The target is a HIT family protein from Streptomyces, possibly one domain of it: MRPGHTLVVPRREIDRWTDADGALLARCVEVAQAIGQGVRRAWDAPRAGLVIAGFEVPHLHIHVAPVWDMSDFDFTRAKPEEDQSALDDAGKKLRAALLELGYEQARDTDRG

The starting nanobody, numbered sequentially rather than by an antibody scheme: QVQLVESGGGLVQPGGSLRLSCAASGIISIIFGMGWYRQAPGKQRELVARSEVGGSTNYADSVKGRFTISRDNDKSTVYLQMNSLKPEDTAVYYCNIMALVSVGLGVEESWGQGTQVTVSS

Backbone model:
């Protein structure tokens, strides 16, 4: 929704995070931590927020976003329309920040 | 939409070696983790080796010293070098990836279809 808002979604069929396998949950949280470092750097945010709600979709989604105050945790305040170009730019910013932090990028993806 | 293709499995005698490859394709921005799991008949899928976000590696105790995981980030490929193979290593080996897929889609976990490794005399 907002620029820098990133989801961590395991493919396994898990609804509630409290039911998740501990090893899977730990991996997801480590990835969320990396994303949080990235969004803080890319948006120069004082904090990264992490939210698991689970009311909209019965599948585990970990929300990570740059936050400046408590109102940034209200995802219903997302802009009514997001420009696809702005979303693409946000993704490029996040990727660049993650690369600067030392996370590796796949260089040689199969050409589909 | 990440696709994973394992290769390198087959039949080998005890004490032999195999090298498994897993090539990832599709829209991938950042790879956070790649690894190998295995499932023998009648058993649950278990971790074999994983290269985690941040660069650390994690091996099952049963394979430490015999198996080595490595990555080729230029080719979006993870490898498992399996040495000193034993009959108890017989299983279907699965590749797993956790990656930032594309802008706005987030981070997803994906699995390959598996490759059979059989160790018998």
């Amino acid at each position: 929704m907002r620029p820098g808002h990133t989801l961590v979604v395991p493919r396994r069929e898990i609804d509630r995070w409290t039911d998740a396998d501990g090893a899977l949950l730990a991996r997801c949280v480590e990835v969320a931590q990396a994303i949080g470092q990235g969004v803080r750097r890319a948006w120069d945010a004082p904090r990264a927020g992490l939210v698991i709600a689970g009311f909209e979709v019965p599948h585990l989604h970990i929300h990570v976003a740059p936050v400046w105050d408590m109102s940034d945790f209200d995802f219903t305040r997302a802009k009514p329309e997001e420009d696809q170009s702005a979303l693409d730019d946000a993704g490029k910013k996040l990727r660049a920040a993650l690369l600067e932090l030392g996370y590796e990028q796949a260089r040689d993806t199969d050409r589909g | 939409q990440v696709q994973l293709v394992e290769s390198g499995g087959g039949l080998v005698q005890p004490g032999g070696s195999l090298r498994l490859s897993c090539a990832a394709s599709g829209i991938i921005s950042i790879i956070f983790g790649m690894g190998w799991y295995r499932q023998a008949p009648g058993k649950q899928r278990e971790l074999v080796a994983r290269s985690e976000v941040g660069g650390s590696t994690n091996y099952a105790d049963s394979v430490k010293g015999r198996f080595t995981i490595s990555r080729d980030n230029d080719k979006s490929t993870v490898y498992l070098q399996m040495n000193s193979l034993k009959p108890e290593d017989t299983a279907v080996y699965y590749c797993n990836i956790m990656a930032l897929v594309s802008v706005g889609l987030g981070v997803e976990e994906s699995w390959g279809q598996g490759t059979q490794v059989t160790v018998s005399s």

All structures and binding effects described here are computed predictions, and none has been measured.

## Variant 1: G26S, I31R, G54L, G106D

The predicted effect of making G26S, I31R, G54L and G106D together is negative. In the starting nanobody, all four positions only graze the target: Gly26 and Ile31 from CDR1, Gly54 from CDR2 and Gly106 from CDR3. The variant has no reliable docked structure, so there are no new contacts to inspect. Added bulk or charge might be responsible, but no single swap can be blamed. The starting design remains the current lead.

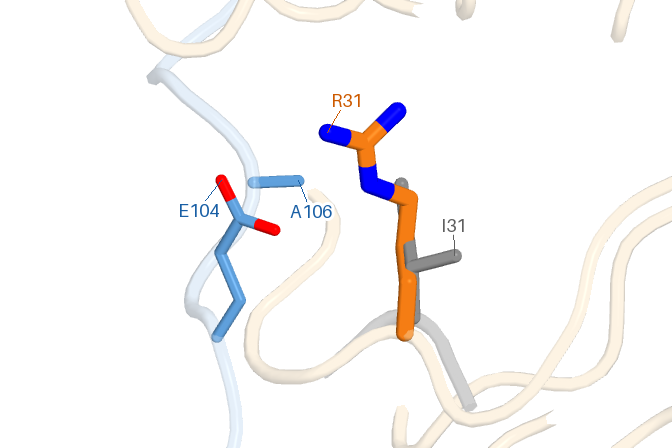
The binder's I31R swap near target Glu104 and Ala106, with the old side chain in gray, the new one in orange and target residues in blue. Throughout, dashed lines are the polar contacts of just the one model drawn; only those that persist from model to model count as bonds in the text.

## Variant 2: G54T, V103I

Pairing G54T with V103I is predicted to be harmless, though no improvement. In CDR3, Val103 rests against target Gly91, whereas the longer isoleucine only brushes target Gln84. Thr54 gives up the glycine's faint contact with target Tyr103. Meanwhile, binder Glu109 gains a backbone hydrogen bond with target Val9 and packs against Pro10. These small gains and losses may cancel, and neither swap is kept.

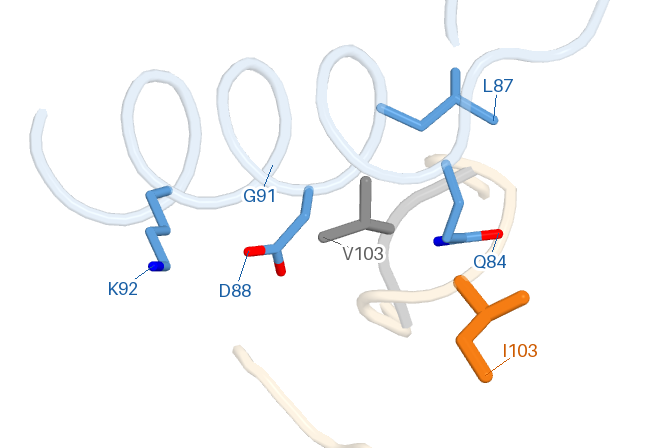
V103I in the binder, beside target Gln84, Leu87, Asp88, Gly91 and Lys92.

## Variant 3: G26S, I30A, E52R, V53R

With G26S, I30A, E52R and V53R, the predicted effect is strongly negative. In the current lead, Ile30 of CDR1 lies against target Arg95 and Leu98, and Val53 of CDR2 against target Glu30 and Tyr103. Alanine would strip away much of the first side chain, while arginine would put a long, charged group in place of the second.

E52R looks sensible on paper, since binder Glu52 sits close to the like-charged target Glu30. But target Arg27 is also in this neighborhood and could repel added arginines. The complex cannot be modelled with confidence, so these explanations remain guesses.

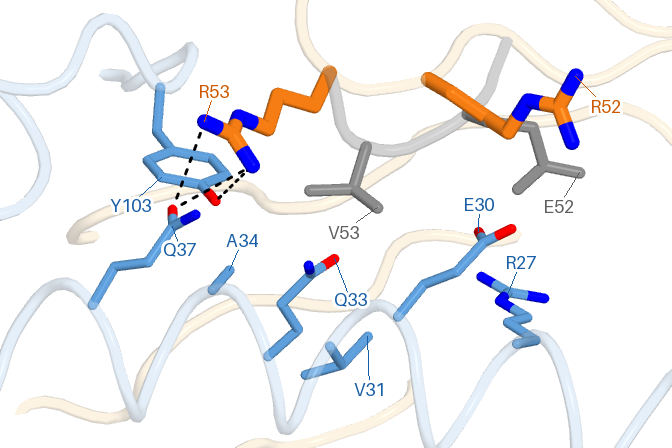
The binder's V53R and E52R swaps, with target residues including Arg27, Glu30 and Tyr103.

## Variant 4: R50K, V53M

Two CDR2 swaps, R50K and V53M, are together predicted to be harmful. Binder Arg50 packs against target Arg27 despite their shared charge, and lysine makes no lasting contact in its place. Met53 keeps the valine's contacts with target Glu30 and Tyr103 and also reaches Val31. The nanobody shifts, and its Asn96 forms a hydrogen bond to target Arg27. With both gains and losses, the contacts do not clearly explain the decline. The current lead stays.

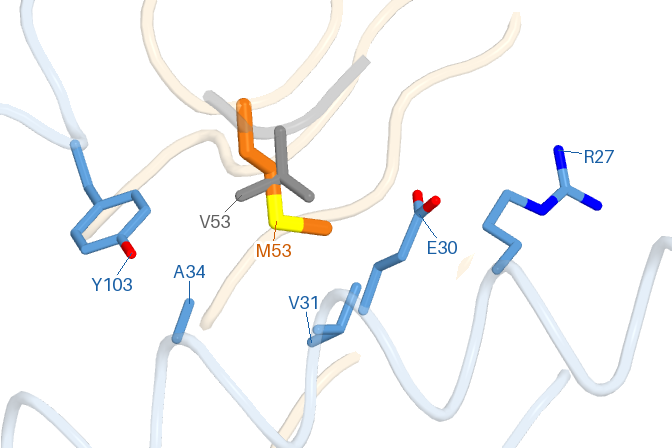
V53M in the binder, near target Arg27, Glu30, Val31, Ala34 and Tyr103.

## Variant 5: G26R, E109R

Introducing arginines through G26R and E109R is predicted to be very harmful. Binder Gly26 hardly meets the target, but Glu109 in CDR3 forms a salt bridge with target Arg27. Reversing that charge would turn attraction into repulsion, beside a target loop that also carries Arg11 and Arg12. E109R is therefore the likelier culprit, although it is not tested alone and the variant yields no dependable binding position.

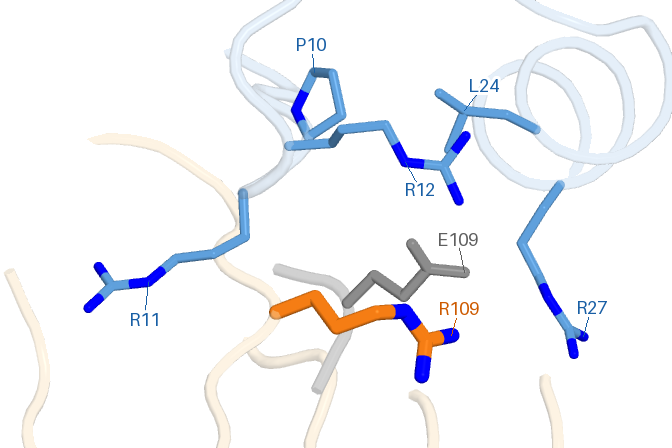
The binder's E109R swap, with target Pro10, Arg11, Arg12, Leu24 and Arg27.

## Variant 6: F32D, L100F

For F32D with L100F, the predicted effect is negative and large. Phe32 in CDR1 covers a hydrophobic patch formed by target Val31, Ala34, Ile35 and Leu98. Aspartate would offer much less surface there, and its charge is costly to remove from water. Leu100 in CDR3 lightly touches target Thr6 and Leu98, and a rigid ring may not fit in its place. No trustworthy complex emerges, and either swap could contribute.

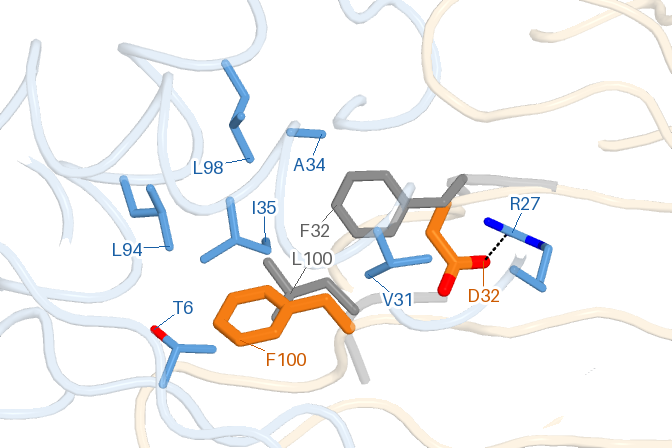
F32D and L100F in the binder, with target residues including Val31, Ala34, Ile35 and Leu98.

## Variant 7: V103G

On its own, V103G is predicted to be helpful. The CDR3 valine's packing against target Gly91 gives way to a hydrogen bond from the glycine backbone to target Gln84. Elsewhere, binder Ile28 meets target Ala106, framework Arg71 forms a salt bridge with target Glu104, and binder Ser76 hydrogen bonds to the backbone of target Arg107.

Valine and isoleucine both branch near the main chain and restrict its shape. Glycine may let the loop settle more comfortably, which would also fit the lack of benefit from isoleucine in variant 2. This variant becomes the current lead.

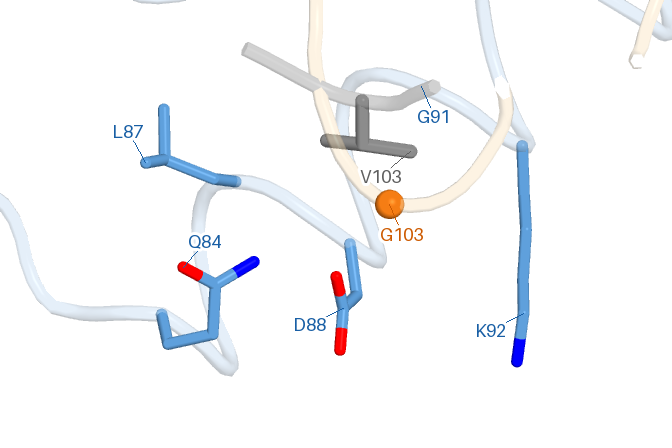
The binder's V103G swap beside target Gln84, Leu87, Asp88, Gly91 and Lys92.

## Variant 8: S29T, V53I

The conservative swaps S29T and V53I have a positive predicted effect. In CDR1, Thr29 preserves the serine's backbone hydrogen bond to target Arg95 and now packs against target Gly91. In CDR2, Ile53 leaves target Glu30, keeps Tyr103 and reaches Gln105 and Ala106.

The nanobody repositions, with its Ser51 and Arg71 both hydrogen bonding to target Gln105. Binder Ile30 trades target Leu99 and Glu104 for Leu94, and binder Ile28 loses its contact. Each swap adds just one carbon, which may improve the fit without crowding, though their contributions cannot be separated. Both join the current lead.

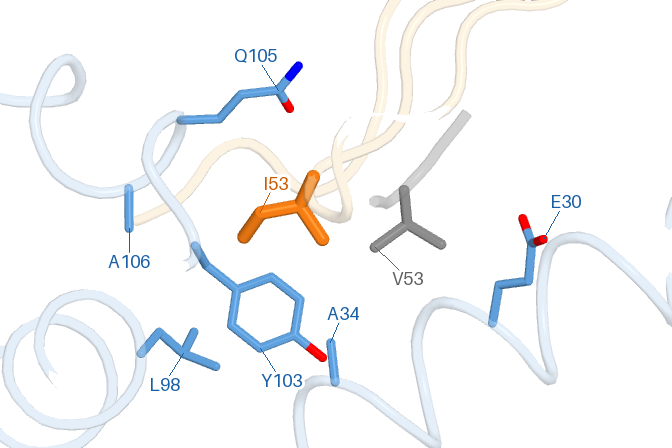
V53I in the binder, with target residues including Glu30, Tyr103, Gln105 and Ala106.

## Variant 9: G104Y, G106R

Replacing two CDR3 glycines through G104Y and G106R is predicted to be helpful. Gly104 has no stable contact, and tyrosine only skims target Gln84 and Leu87. Gly106 just grazes target Leu7, whereas arginine packs against Leu7 and Val9, as the long hydrocarbon portion of its side chain allows.

Between the two swaps, binder Leu105 gains contacts with target Gly4, His5 and Thr6. Removing glycines may steady this stretch of the loop along the target's strand. The pair is carried forward.

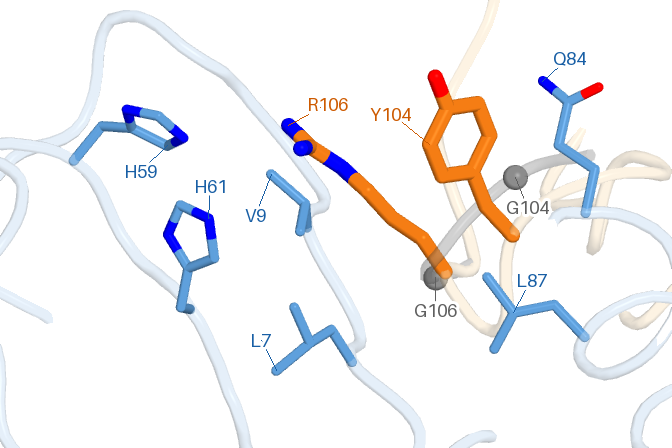
The binder's G106R and G104Y swaps, with target residues including Leu7, Val9, Gln84 and Leu87.

## Variant 10: I31V

The predicted effect of I31V is neutral. Ile31 in CDR1 makes glancing contact with target Gln105 and Thr109, and valine makes similarly faint contact with Ala106. Binder Ser51 loses its hydrogen bond to target Gln105 at no evident cost. Position 31 seems too peripheral for one carbon to matter, and the current lead is unchanged.

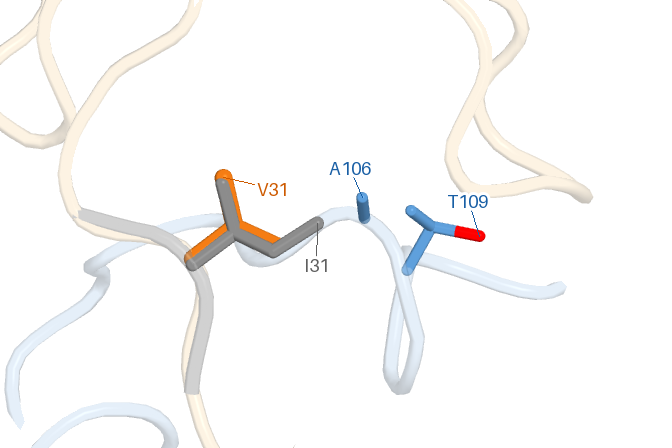
I31V in the binder, near target Ala106 and Thr109.

## Variant 11: I31V, N58K

Combining I31V with N58K is predicted to be harmless, with no gain either. Binder Val31 lightly touches target Gln105. At CDR2 position 58, neither asparagine nor lysine engages the target consistently, so the added charge probably has little to act on. Neither swap is adopted here.

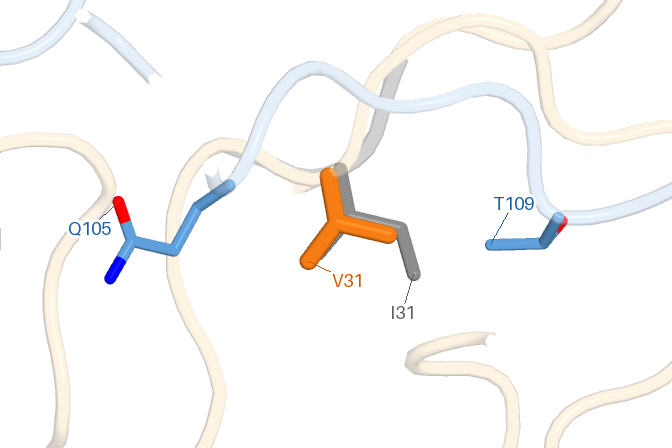
The binder's I31V swap, with target Gln105 and Thr109.

## Variant 12: I53P, L100F

I53P and L100F together have a sharply negative predicted effect. Binder Pro53 contacts target Glu30 and Tyr103 and makes a backbone hydrogen bond to Gln105, but loses the isoleucine's packing on Gln105 and Ala106. Binder Phe100 presses against target Ile35 and Leu94, where leucine made only light contacts nearby. Tyr104 and Glu109 of CDR3 also gain contacts.

The losses fall on CDR1: Thr29 parts from target Gly91 and Arg95, and Ile30 from target Leu94. The larger ring may displace CDR1 from this helix, or proline may distort CDR2. Both variants containing L100F fare very poorly, but neither isolates it.

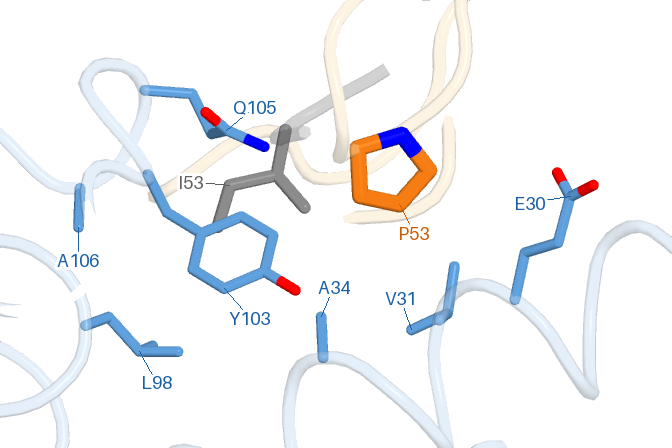
I53P in the binder, with target residues including Glu30, Tyr103, Gln105 and Ala106.

## Variant 13: Y104S

By itself, Y104S is predicted to be harmless. The CDR3 tyrosine only skims target Gln84 and Leu87, and serine still grazes Leu87. Binder Ser51, Arg106 and Val107 lose contacts with target Gln105, Val9 and Val8 respectively, without a clear penalty. The aromatic ring thus appears unnecessary for the gain in variant 9. The current lead keeps its tyrosine.

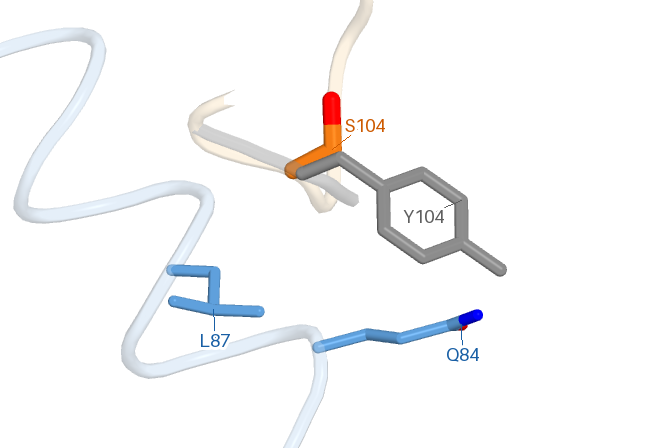
The binder's Y104S swap beside target Gln84 and Leu87.

## Variant 14: G26R, R50G, L105H, R106Y

Taken together, G26R, R50G, L105H and R106Y have a neutral predicted effect. Neither Arg26 nor Gly50 of the binder holds a contact. In CDR3, His105 packs against target Met1 and Leu7 in place of the leucine's broader patch, while keeping the backbone hydrogen bond with Leu7. Tyr106 retains target Leu7 but not Val9.

The nanobody shifts, and its Thr29, Phe32 and Ser51 lose some contacts. In exchange, with Arg50 gone, binder Glu52 forms a salt bridge with target Arg27, and Asn96 hydrogen bonds to it. These may offset the losses. The current lead stays, and the tolerance of G26R here strengthens the suspicion against E109R in variant 5.

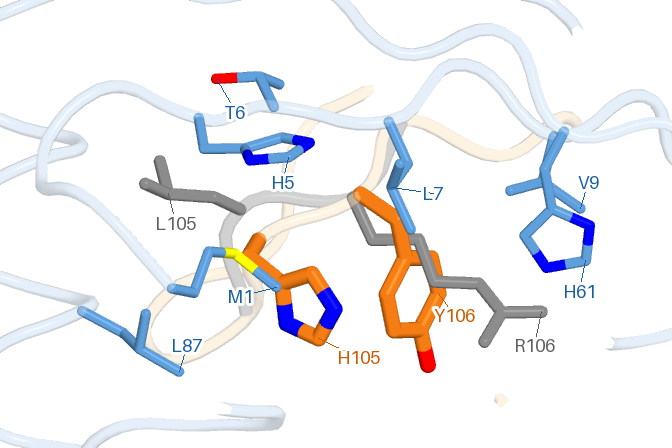
L105H and R106Y in the binder, with target residues including Met1, Leu7, Val9 and Leu87.

## Variant 15: L105F, V107H

The CDR3 swaps L105F and V107H are predicted to be severely harmful. In the current lead, both positions pair their backbones with a target strand, Leu105 with Leu7 and Val107 with Leu7 and Val9. Val107 also tucks against target Val8 and Val31, where a larger, more polar histidine would probably fit badly. Since position 105 tolerates a ring in variant 14, V107H is the stronger suspect, but there is no reliable model of the complex to check.

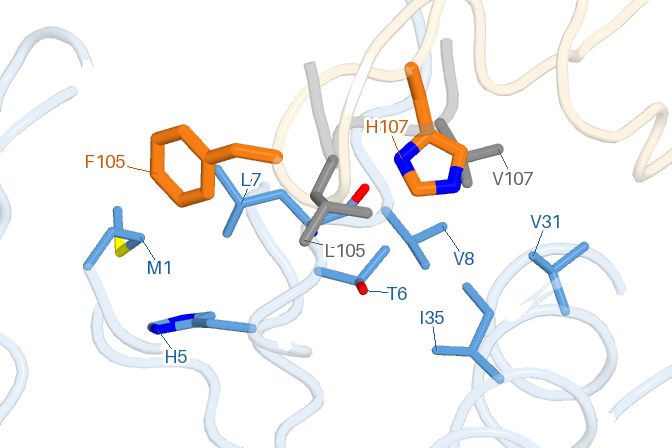
The binder's L105F and V107H swaps, with target residues including Thr6, Leu7, Val8 and Val31.

## Variant 16: I31V, N58K, M98F, Y104S

When I31V, N58K, M98F and Y104S are combined, the predicted effect is positive. In CDR3, Met98 packs only against target Val31, while phenylalanine spreads across Val8, Arg27, Cys28 and Val31. Binder Val31 and Ser104 remain marginal, and Lys58 has no persistent contact. Because those three swaps are neutral in variants 11 and 13, M98F is the likely source of the gain, perhaps by filling space between the target's strand and helix.

Salt bridges also form from binder Arg50 to target Glu30 and from binder Glu52 to target Arg27. Binder Arg106 gains a hydrogen bond to target His61 but leaves Val9, and binder Val107 leaves target Val8. All four swaps are kept.

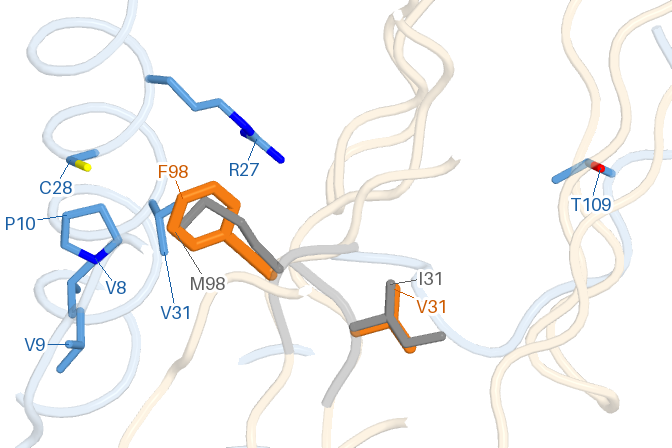
M98F and I31V in the binder, with target residues including Val8, Arg27, Cys28, Val31 and Thr109.

## What the predictions favor

Variant 16 is the best design overall, with a confidently modelled interface and far better predicted binding than the start. It carries S29T, I31V, V53I, N58K, M98F, V103G, G106R and serine in place of the original Gly104.

Its sequence is: QVQLVESGGGLVQPGGSLRLSCAASGIITIVFGMGWYRQAPGKQRELVARSEIGGSTKYADSVKGRFTISRDNDKSTVYLQMNSLKPEDTAVYYCNIFALVSGSLRVEESWGQGTQVTVSS

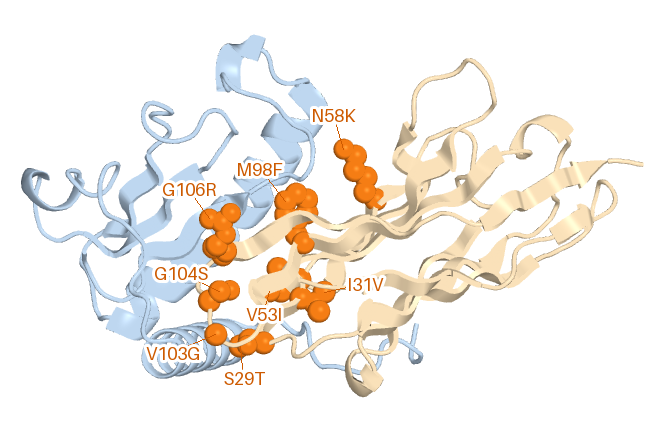
The final complex, with the target in pale blue, the binder in pale orange and side chains that differ from the start as orange spheres.

The predictions favor a CDR3 that runs along the target's strand, with binder Leu105, Val107 and Glu109 pairing their backbones with target Leu7 and Val9. That arrangement works best with glycine at binder position 103, a compact hydrophobic residue at 107 and, apparently, arginine at 106. Beside it, the target's helices suit hydrophobic side chains: binder Phe98 and Phe32 around target Val31, and binder Ile30 on target Leu94 and Leu98. Small branched residues fit at the edges, with binder Thr29 against target Arg95 and binder Ile53 against target Tyr103.

Target Arg27 and Glu30 are matched by opposite charges on binder Glu52 and Arg50, while binder positions 31, 58 and 104 seem to contribute little through their side chains. The swaps to avoid, with the caveat that each is seen only in combination, are those that put charge on the hydrophobic patch at binder position 32, shrink Ile30, reverse the charge of Glu52 or Glu109, place proline or arginine at 53, or add rings at 100 or 107.